Substitutions in an antibody Fv against the HERC2 CPH domain

The surface covered by this antibody Fv lay on the CPH domain of the mouse E3 ubiquitin-protein ligase HERC2. It was built from loops and adjoining strands, with acidic side chains set among aromatic rings, aliphatic groups and arginines.

Target sequence: RADFLSNDDYAVYVRENVQVGMMVRCCRTYEEVCEGDVGKVIKLDRDGLHDLNVQCDWQQKGGTYWVRYIHVELIGY

Starting Fv: VH: QVQLQESGAGLVKPSETLSLTCGVAGGSISIYDWSWIRQPPGKGLEWIGEIDSDEDTYYNPSLKSRVTISVDTSKSQFSLKLSSVTAADTAVYYCARHSMKHSSSTYFDYWGQGTLVTVSS VL: DIQMTQSPSILSASVGDRVTITCRASQSISDYLAWYQQKPGKAPTLVIYDATTLHSGVPSRFSGTESGTEFTLTISSLQPDDFATYYCQQAYGGSLTFGQGTKLEIK

Folding the sequences together gives this model.
Amino acid sequence: RADFLSNDDYAVYVRENVQVGMMVRCCRTYEEVCEGDVGKVIKLDRDGLHDLNVQCDWQQKGGTYWVRYIHVELIGY
Amino acid sequence: QVQLQESGAGLVKPSETLSLTCGVAGGSISIYDWSWIRQPPGKGLEWIGEIDSDEDTYYNPSLKSRVTISVDTSKSQFSLKLSSVTAADTAVYYCARHSMKHSSSTYFDYWGQGTLVTVSS
Amino acid sequence: DIQMTQSPSILSASVGDRVTITCRASQSISDYLAWYQQKPGKAPTLVIYDATTLHSGVPSRFSGTESGTEFTLTISSLQPDDFATYYCQQAYGGSLTFGQGTKLEIK
């Protein structure tokens, strides 16, 4: 993430590279998911109203919740 | 518990702009997605558009040229403007909330009471 | 634009009946379908999302099914509170559309 010129450039990178099984960090607080929470991607949705949504199994929450790709940092496998 | 309340003028003249505000109480406005939906008297429901938690907007293609949806987070309000109205725009207007918590699919778990807007000379 | 066609337009039934309302999409919409109940003079309320998932607080007598482009809402034993108009709504792609509604009336 630090290697990108802008958040928009990083979001494009995420949209193009995120895969089921990757580890991610959430960069924005939602209802259940908080900024800094880490989860494993279990599903992608590119077919709804929004560009890309990501469902993760969130370690800190013990559950599966959806977030938008623009609020996700890829941190590995 | 989240509560939504529509407000605005109930009567609008043809060719003018319909303007409504939805007040949001009992929850954060900035972490959810917000839509306007309308229902002509005795008819079905029509989605107008959405403003998401990043203030991006998505509009029904049939209305897109006339619709503006905006949010004022400091007032916990989001708004609808529909320009160049005609009698066909007479409807009950609802504001509604979508939460991504359990699904990526857009659906509305909370609705306002609705407000009738009549377009008439 | 994805059209959602509901049938029947009007359904007459008695308390205790099992009723089924059908919604058919003009193309595949995956499971991106919700069901709403609306009583006269009131806003719609969510019954089912993702085609088959019951919304919190909705009685277990309500259920949804999906088969291809055909979706159903079933009430296993109709109660007085269930007489209302029901709408399906798709959320696939760039816009949302509702079915035209099914009015469930007392026989």

All structures and binding outcomes came from computational prediction, and none was measured. Binder residues carry HC (heavy chain) or LC (light chain) and are numbered sequentially along each chain; residues without either label belong to the target. Each variant was made from the running best, initially the starting Fv.

LC Y92K/Y32N was predicted to be neutral for binding relative to the running best. LC Tyr32 had hydrogen-bonded to Asp45 and rested against Asp47 and Gly48, whereas the shorter asparagine scarcely reached the two aspartates. LC Lys92 lay against Asp47, as the tyrosine had. Neither ring appeared indispensable, but the substitutions were not kept.

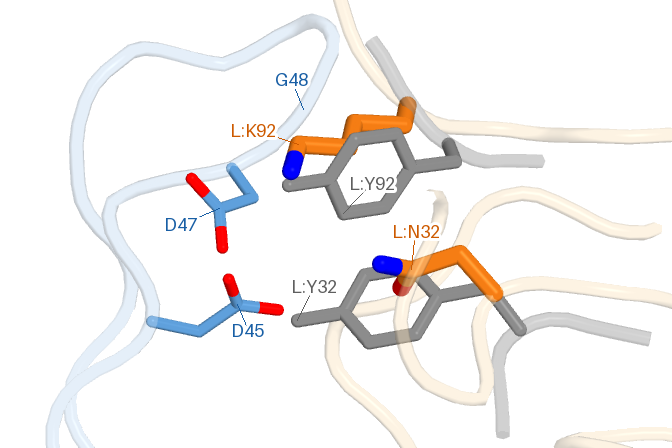
LC Y32N/Y92K, with old side chains in gray, new ones in orange, and target Asp45, Asp47 and Gly48 in blue. The close-ups each come from a single predicted structure, whose polar contacts are dashed; the text follows the consensus of the predictions, so the two can differ.

Carrying HC M100W and LC S95F, the binder formed a far weaker predicted interaction than the running best. HC Met100 had fitted among Tyr30, Asn53, Trp66, Val67 and Arg68. Tryptophan kept most of these neighbours, exchanging Val67 for His50, while LC Phe95, like the serine, only grazed Leu49. HC Trp47 lost its contact with Leu49. The added bulk may have disturbed the fit, though either ring could have been responsible.

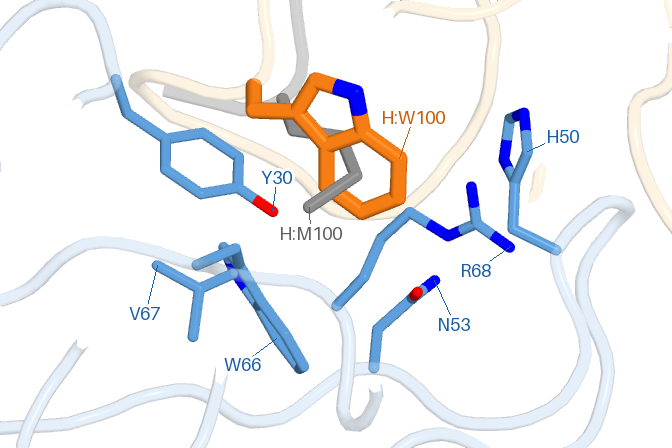
HC M100W among target Tyr30, His50, Asn53, Trp66, Val67 and Arg68.

With HC Y32K/D54W and LC Y32H, the Fv was expected to bind more loosely. HC Asp54 had formed a salt bridge with Arg28 and a hydrogen bond with His71; tryptophan made neither, lying instead against Asn7, Arg28 and Ile70. HC Lys32 turned a hydrogen bond with Glu31 into a salt bridge, and LC His32 preserved the bond to Asp45, but these evidently did not compensate.

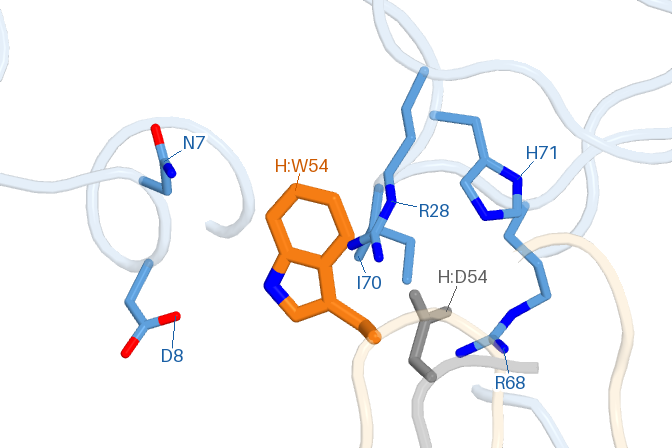
HC D54W near target Asn7, Arg28, Ile70 and His71.

The computed outcome of HC K101R/H102E/T106Y was negative for binding. HC Arg101 retained the lysine's salt bridge with Glu32 and added a backbone hydrogen bond to Glu31, HC Glu102 stayed at the edge of Trp66, and HC Tyr106 made fuller contact with Leu49 and His50. These local changes did not explain the decline, which may have reflected losses elsewhere, including the salt bridge from HC Asp33 to Arg68 and the contact of HC Trp47 with Leu49.

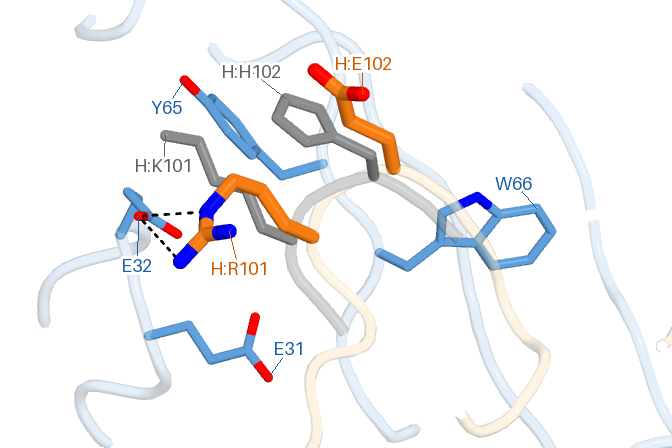
HC K101R/H102E beside target Glu31, Glu32, Tyr65 and Trp66.

HC S104Y with LC L96I was predicted to be detrimental to binding. The small hydroxyl-bearing side chain of HC Ser104 had suited a polar spot where the residue hydrogen-bonded to Asp45 and Asn53. Tyrosine still touched Asp45 and Trp66 but made neither bond, and LC Ile96 gave up most of the leucine's hydrophobic contact with Leu49. Either loss could have mattered.

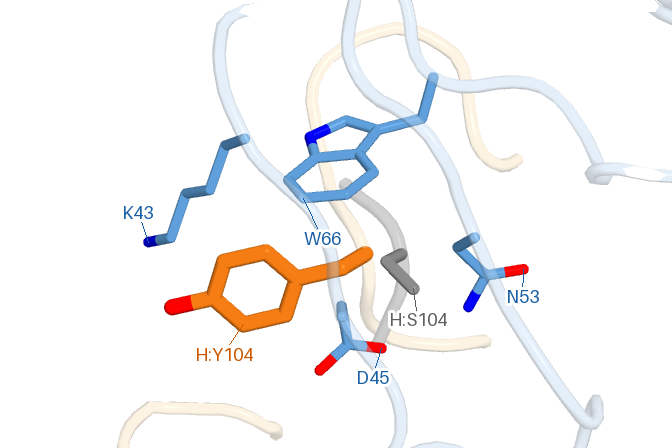
HC S104Y with target Lys43, Asp45, Asn53 and Trp66.

Carrying HC I31R/S104P, the binder formed a stronger modelled interaction, and this variant became the running best. HC Ile31 had simply leaned on Glu31, whereas arginine also reached Thr29 and hydrogen-bonded to the Glu31 backbone, including through its own main chain. HC Pro104 stayed against Asp45, Asn53 and Trp66 without the serine's hydrogen bonds. Proline restricts backbone motion and may have steadied the loop, but its contribution could not be separated from that of the arginine.

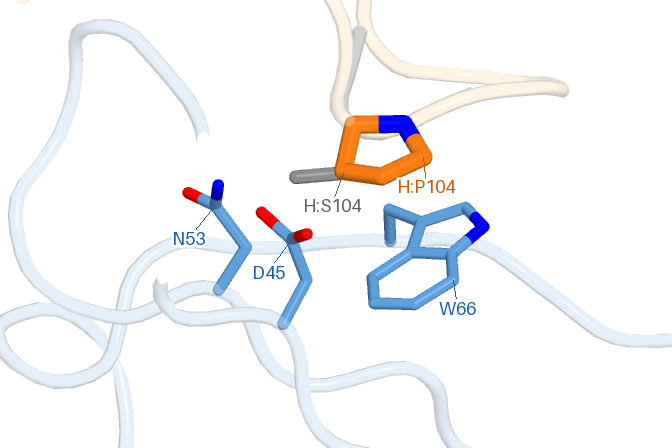
HC S104P against target Asp45, Asn53 and Trp66.

With HC R31W/D54E, the Fv was predicted to bind more loosely than this new running best. HC Trp31 spread over Thr29, Tyr30 and Glu31 but lacked the arginine's bonds to the target backbone. HC Glu54 preserved the links to Arg28 and His71, while HC Asp33 lost its hold on Tyr30. The contacts made the tryptophan the likelier cause, without proving it.

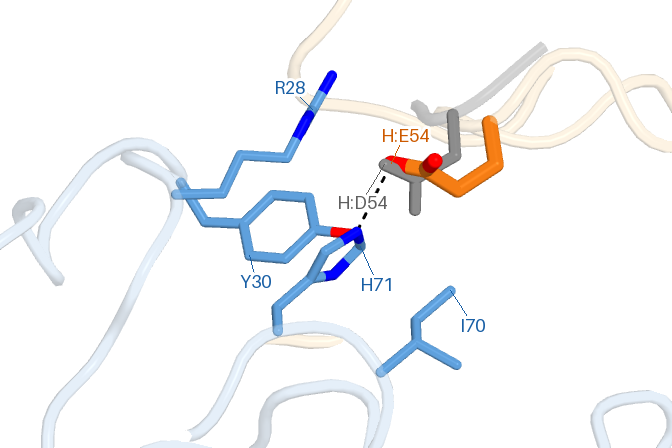
HC D54E with target Arg28, Tyr30, Ile70 and His71.

For HC M100R/K101R, the computed outcome was strongly negative. HC Arg100 left the methionine's broad niche, hydrogen-bonded to Tyr30, touched Leu52 and brought its positive charge near Arg68. HC Arg101 gained a salt bridge with Glu32 but lost the lysine's contacts with Glu31 and Tyr65. The whole binder shifted, suggesting that the loop accommodated this pair of arginines poorly.

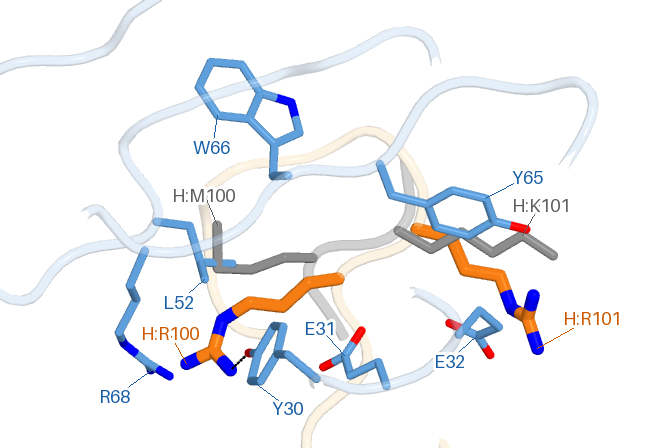
HC M100R/K101R among target Tyr30, Glu31, Glu32, Leu52, Tyr65 and Arg68.

HC S30D/S53V/D54L was expected to be neutral for binding and was not carried forward. HC Leu54 remained against Arg28 and Ile70 without the aspartate's salt bridge or hydrogen bond. HC Val53 lost a backbone bond to Arg28 but touched His71 as well as Tyr30, and HC Asp30 stayed peripheral. Nonpolar contact may have offset the missing polar bonds along this edge.

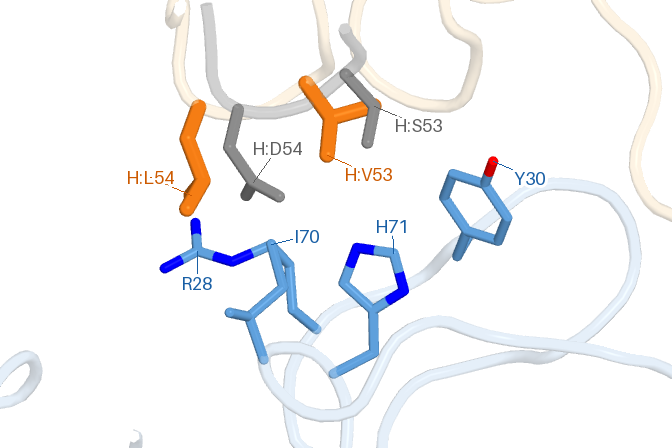
HC S53V/D54L beside target Arg28, Tyr30, Ile70 and His71.

Carrying HC S99G/M100R, the binder formed a slightly stronger predicted interaction and became the running best. HC Gly99 gave up the serine's hydrogen bond to Glu31. HC Arg100 again approached the like charge of Arg68, but this time it kept the backbone bond to Glu31 and hydrogen-bonded to Asn53. HC Lys101 gained a salt bridge with Glu32 and a main-chain bond with Trp66. The arginine's effect thus seemed to depend on its neighbours, perhaps on a flexible glycine before it or a retained lysine after it.

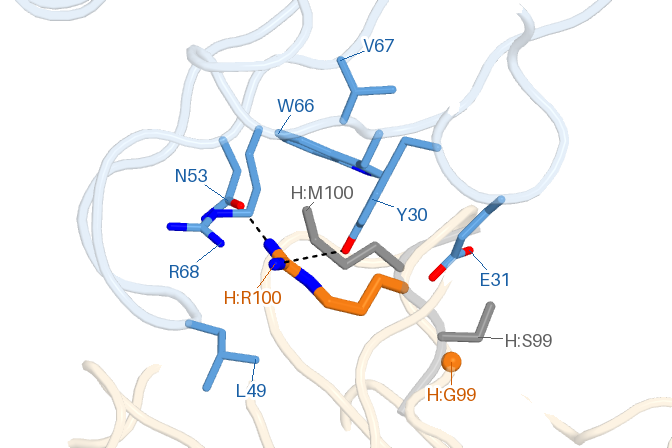
HC S99G/M100R with target Tyr30, Glu31, Asn53, Trp66 and Arg68.

With HC G99D/H102F, the Fv was modelled as binding far more loosely. HC Asp99 only brushed Tyr30, and HC Phe102 lost most of the histidine's contact with Tyr65. HC Arg31 also lost its bonds to the Glu31 backbone. Replacing glycine with a carboxylate near an acidic target loop may have altered the fit, although the phenylalanine could have shared the blame.

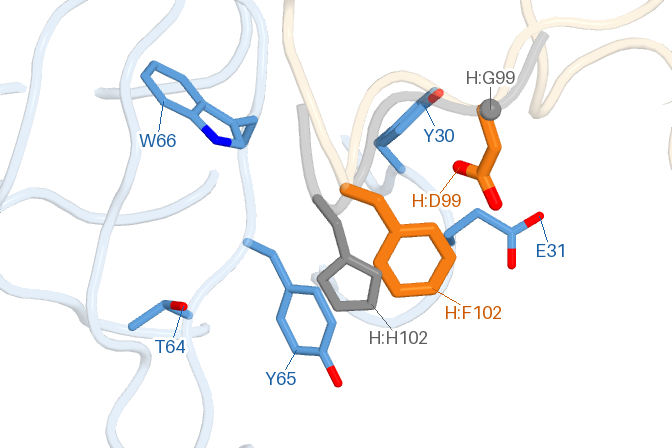
HC G99D/H102F near target Tyr30, Glu31, Tyr65 and Trp66.

The computed result for HC Y32H/D33T/D54Q was sharply negative. In the running best, HC Tyr32 had rested on Glu31, HC Asp33 had hydrogen-bonded to Tyr30, and HC Asp54 had paired with Arg28. The variant could not be placed reliably on the target, so its contacts offered no explanation. Since an earlier variant had tolerated leucine in place of HC Asp54, losing that salt bridge was probably not the whole cause.

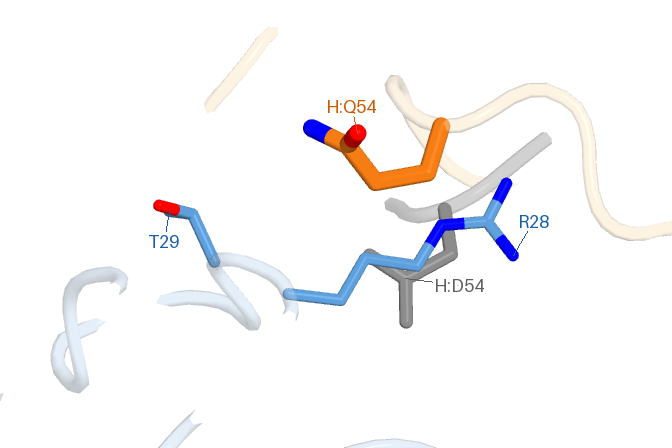
HC D54Q near target Arg28 and Thr29, with the old binder laid onto the new pose.

HC S30W/Y32R was predicted to be neutral relative to the running best, which stayed unchanged. HC Trp30 found no lasting partner, and HC Arg32 made less contact with Glu31 than the tyrosine had. The binder shifted, with HC Asp33 gaining a backbone hydrogen bond to Glu31 as HC Arg31 lost its own. This exchange may explain the level result.

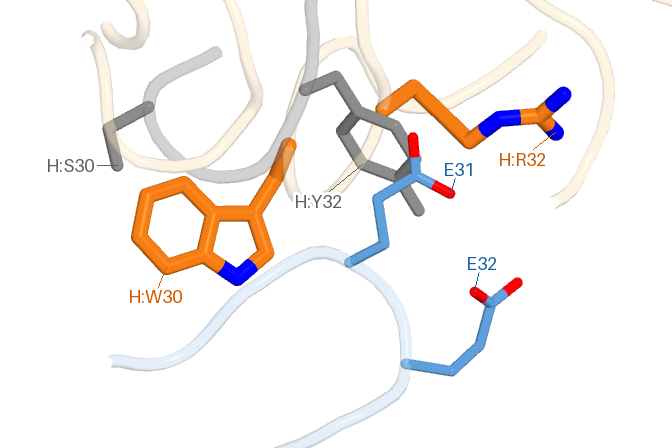
HC S30W/Y32R with target Glu31 and Glu32.

Carrying HC H98E and LC S30K/Y32K, the binder formed a stronger computed interaction, and all three substitutions were kept. LC Ser30 had made no stable contact, but lysine reached Asp47 and formed a salt bridge. LC Lys32 replaced the tyrosine's hydrogen bond to Asp45 with another salt bridge. HC Glu98, like the histidine, made only glancing contacts. Matching two aspartates with two lysines was the most plausible source of the gain, though no variant isolated it.

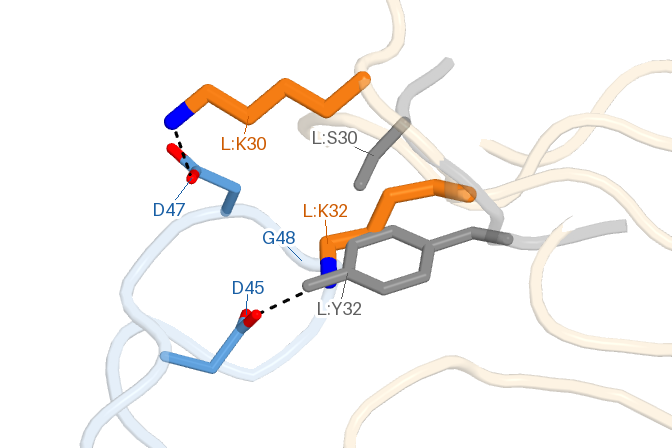
LC S30K/Y32K beside target Asp45, Asp47 and Gly48.

With HC R31K/E50V, the Fv was expected to bind far more loosely. HC Lys31 kept the contact with Thr29 and the main-chain pairing with Glu31 but lost the arginine's additional bond to that backbone. HC Glu50 had hydrogen-bonded to target His50, which the short, nonpolar valine hardly reached. Each substitution removed a hydrogen bond, and both may have contributed.

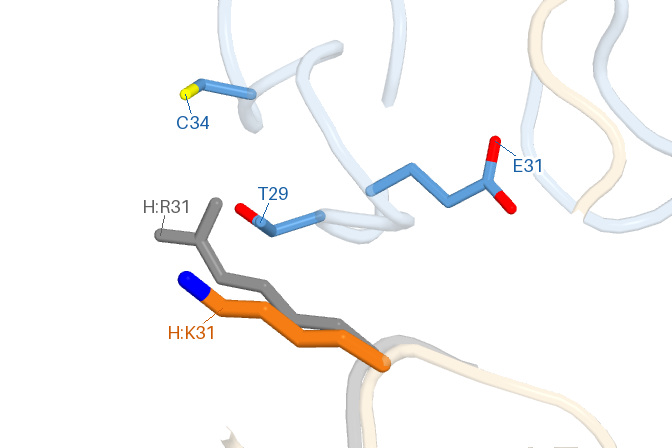
HC R31K with target Thr29, Glu31 and Cys34.

The computed outcome of LC Y92H/G93M was negative for binding. LC His92 stayed against Asp47 and added a bond to its backbone. LC Gly93 had paired with the main chain of Leu49, but methionine paired with Gly48 instead, and both HC Trp47 and HC Tyr58 lost contact with Leu49. Glycine may have permitted the backbone geometry that seated this leucine against the heavy chain.

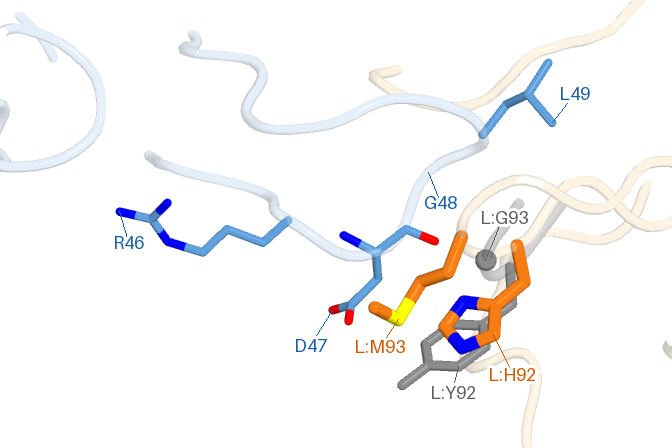
LC Y92H/G93M along target Arg46, Asp47, Gly48 and Leu49.

The best design overall therefore carried HC I31R/H98E/S99G/M100R/S104P and LC S30K/Y32K. It was predicted to bind far better than the starting Fv, with a confidently modelled interface.

Final Fv: VH: QVQLQESGAGLVKPSETLSLTCGVAGGSISRYDWSWIRQPPGKGLEWIGEIDSDEDTYYNPSLKSRVTISVDTSKSQFSLKLSSVTAADTAVYYCAREGRKHSPSTYFDYWGQGTLVTVSS VL: DIQMTQSPSILSASVGDRVTITCRASQSIKDKLAWYQQKPGKAPTLVIYDATTLHSGVPSRFSGTESGTEFTLTISSLQPDDFATYYCQQAYGGSLTFGQGTKLEIK

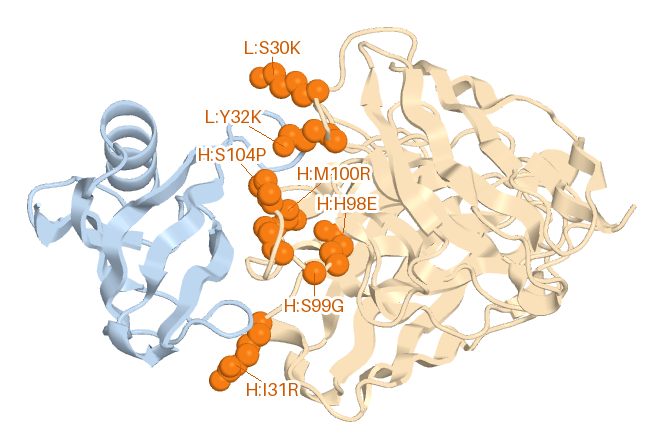
The whole final complex, with the target in pale blue, the binder in pale orange, and side chains that differ from the start as orange spheres.

For this target, the predictions favored a binder that matched charge patch by patch. Lysines at LC 30 and 32 met Asp47 and Asp45, while HC Asp52 and HC Asp54 met Arg68 and Arg28. HC Asp33 and HC Glu50 supplied hydrogen bonds to Tyr30 and His50. The favored design also engaged the target's backbone, through HC Arg31 at Glu31, HC Lys101 at Trp66 and LC Gly93 at Leu49, whose side chain lay against the rings of HC Trp47 and HC Tyr58. In the third heavy-chain loop, it had a compact proline at HC 104 and an arginine at HC 100, flanked by glycine and lysine and bonded to Tyr30 and His50.

The predictions went against variants with large aromatics at HC 31, 54, 100 or 104, arginines at both HC 100 and 101, or larger residues replacing HC Gly99 or LC Gly93. Variants that replaced HC Arg31, HC Asp33 or HC Glu50 also fared poorly. Because substitutions always came in groups, these preferences applied most securely to the combinations modelled.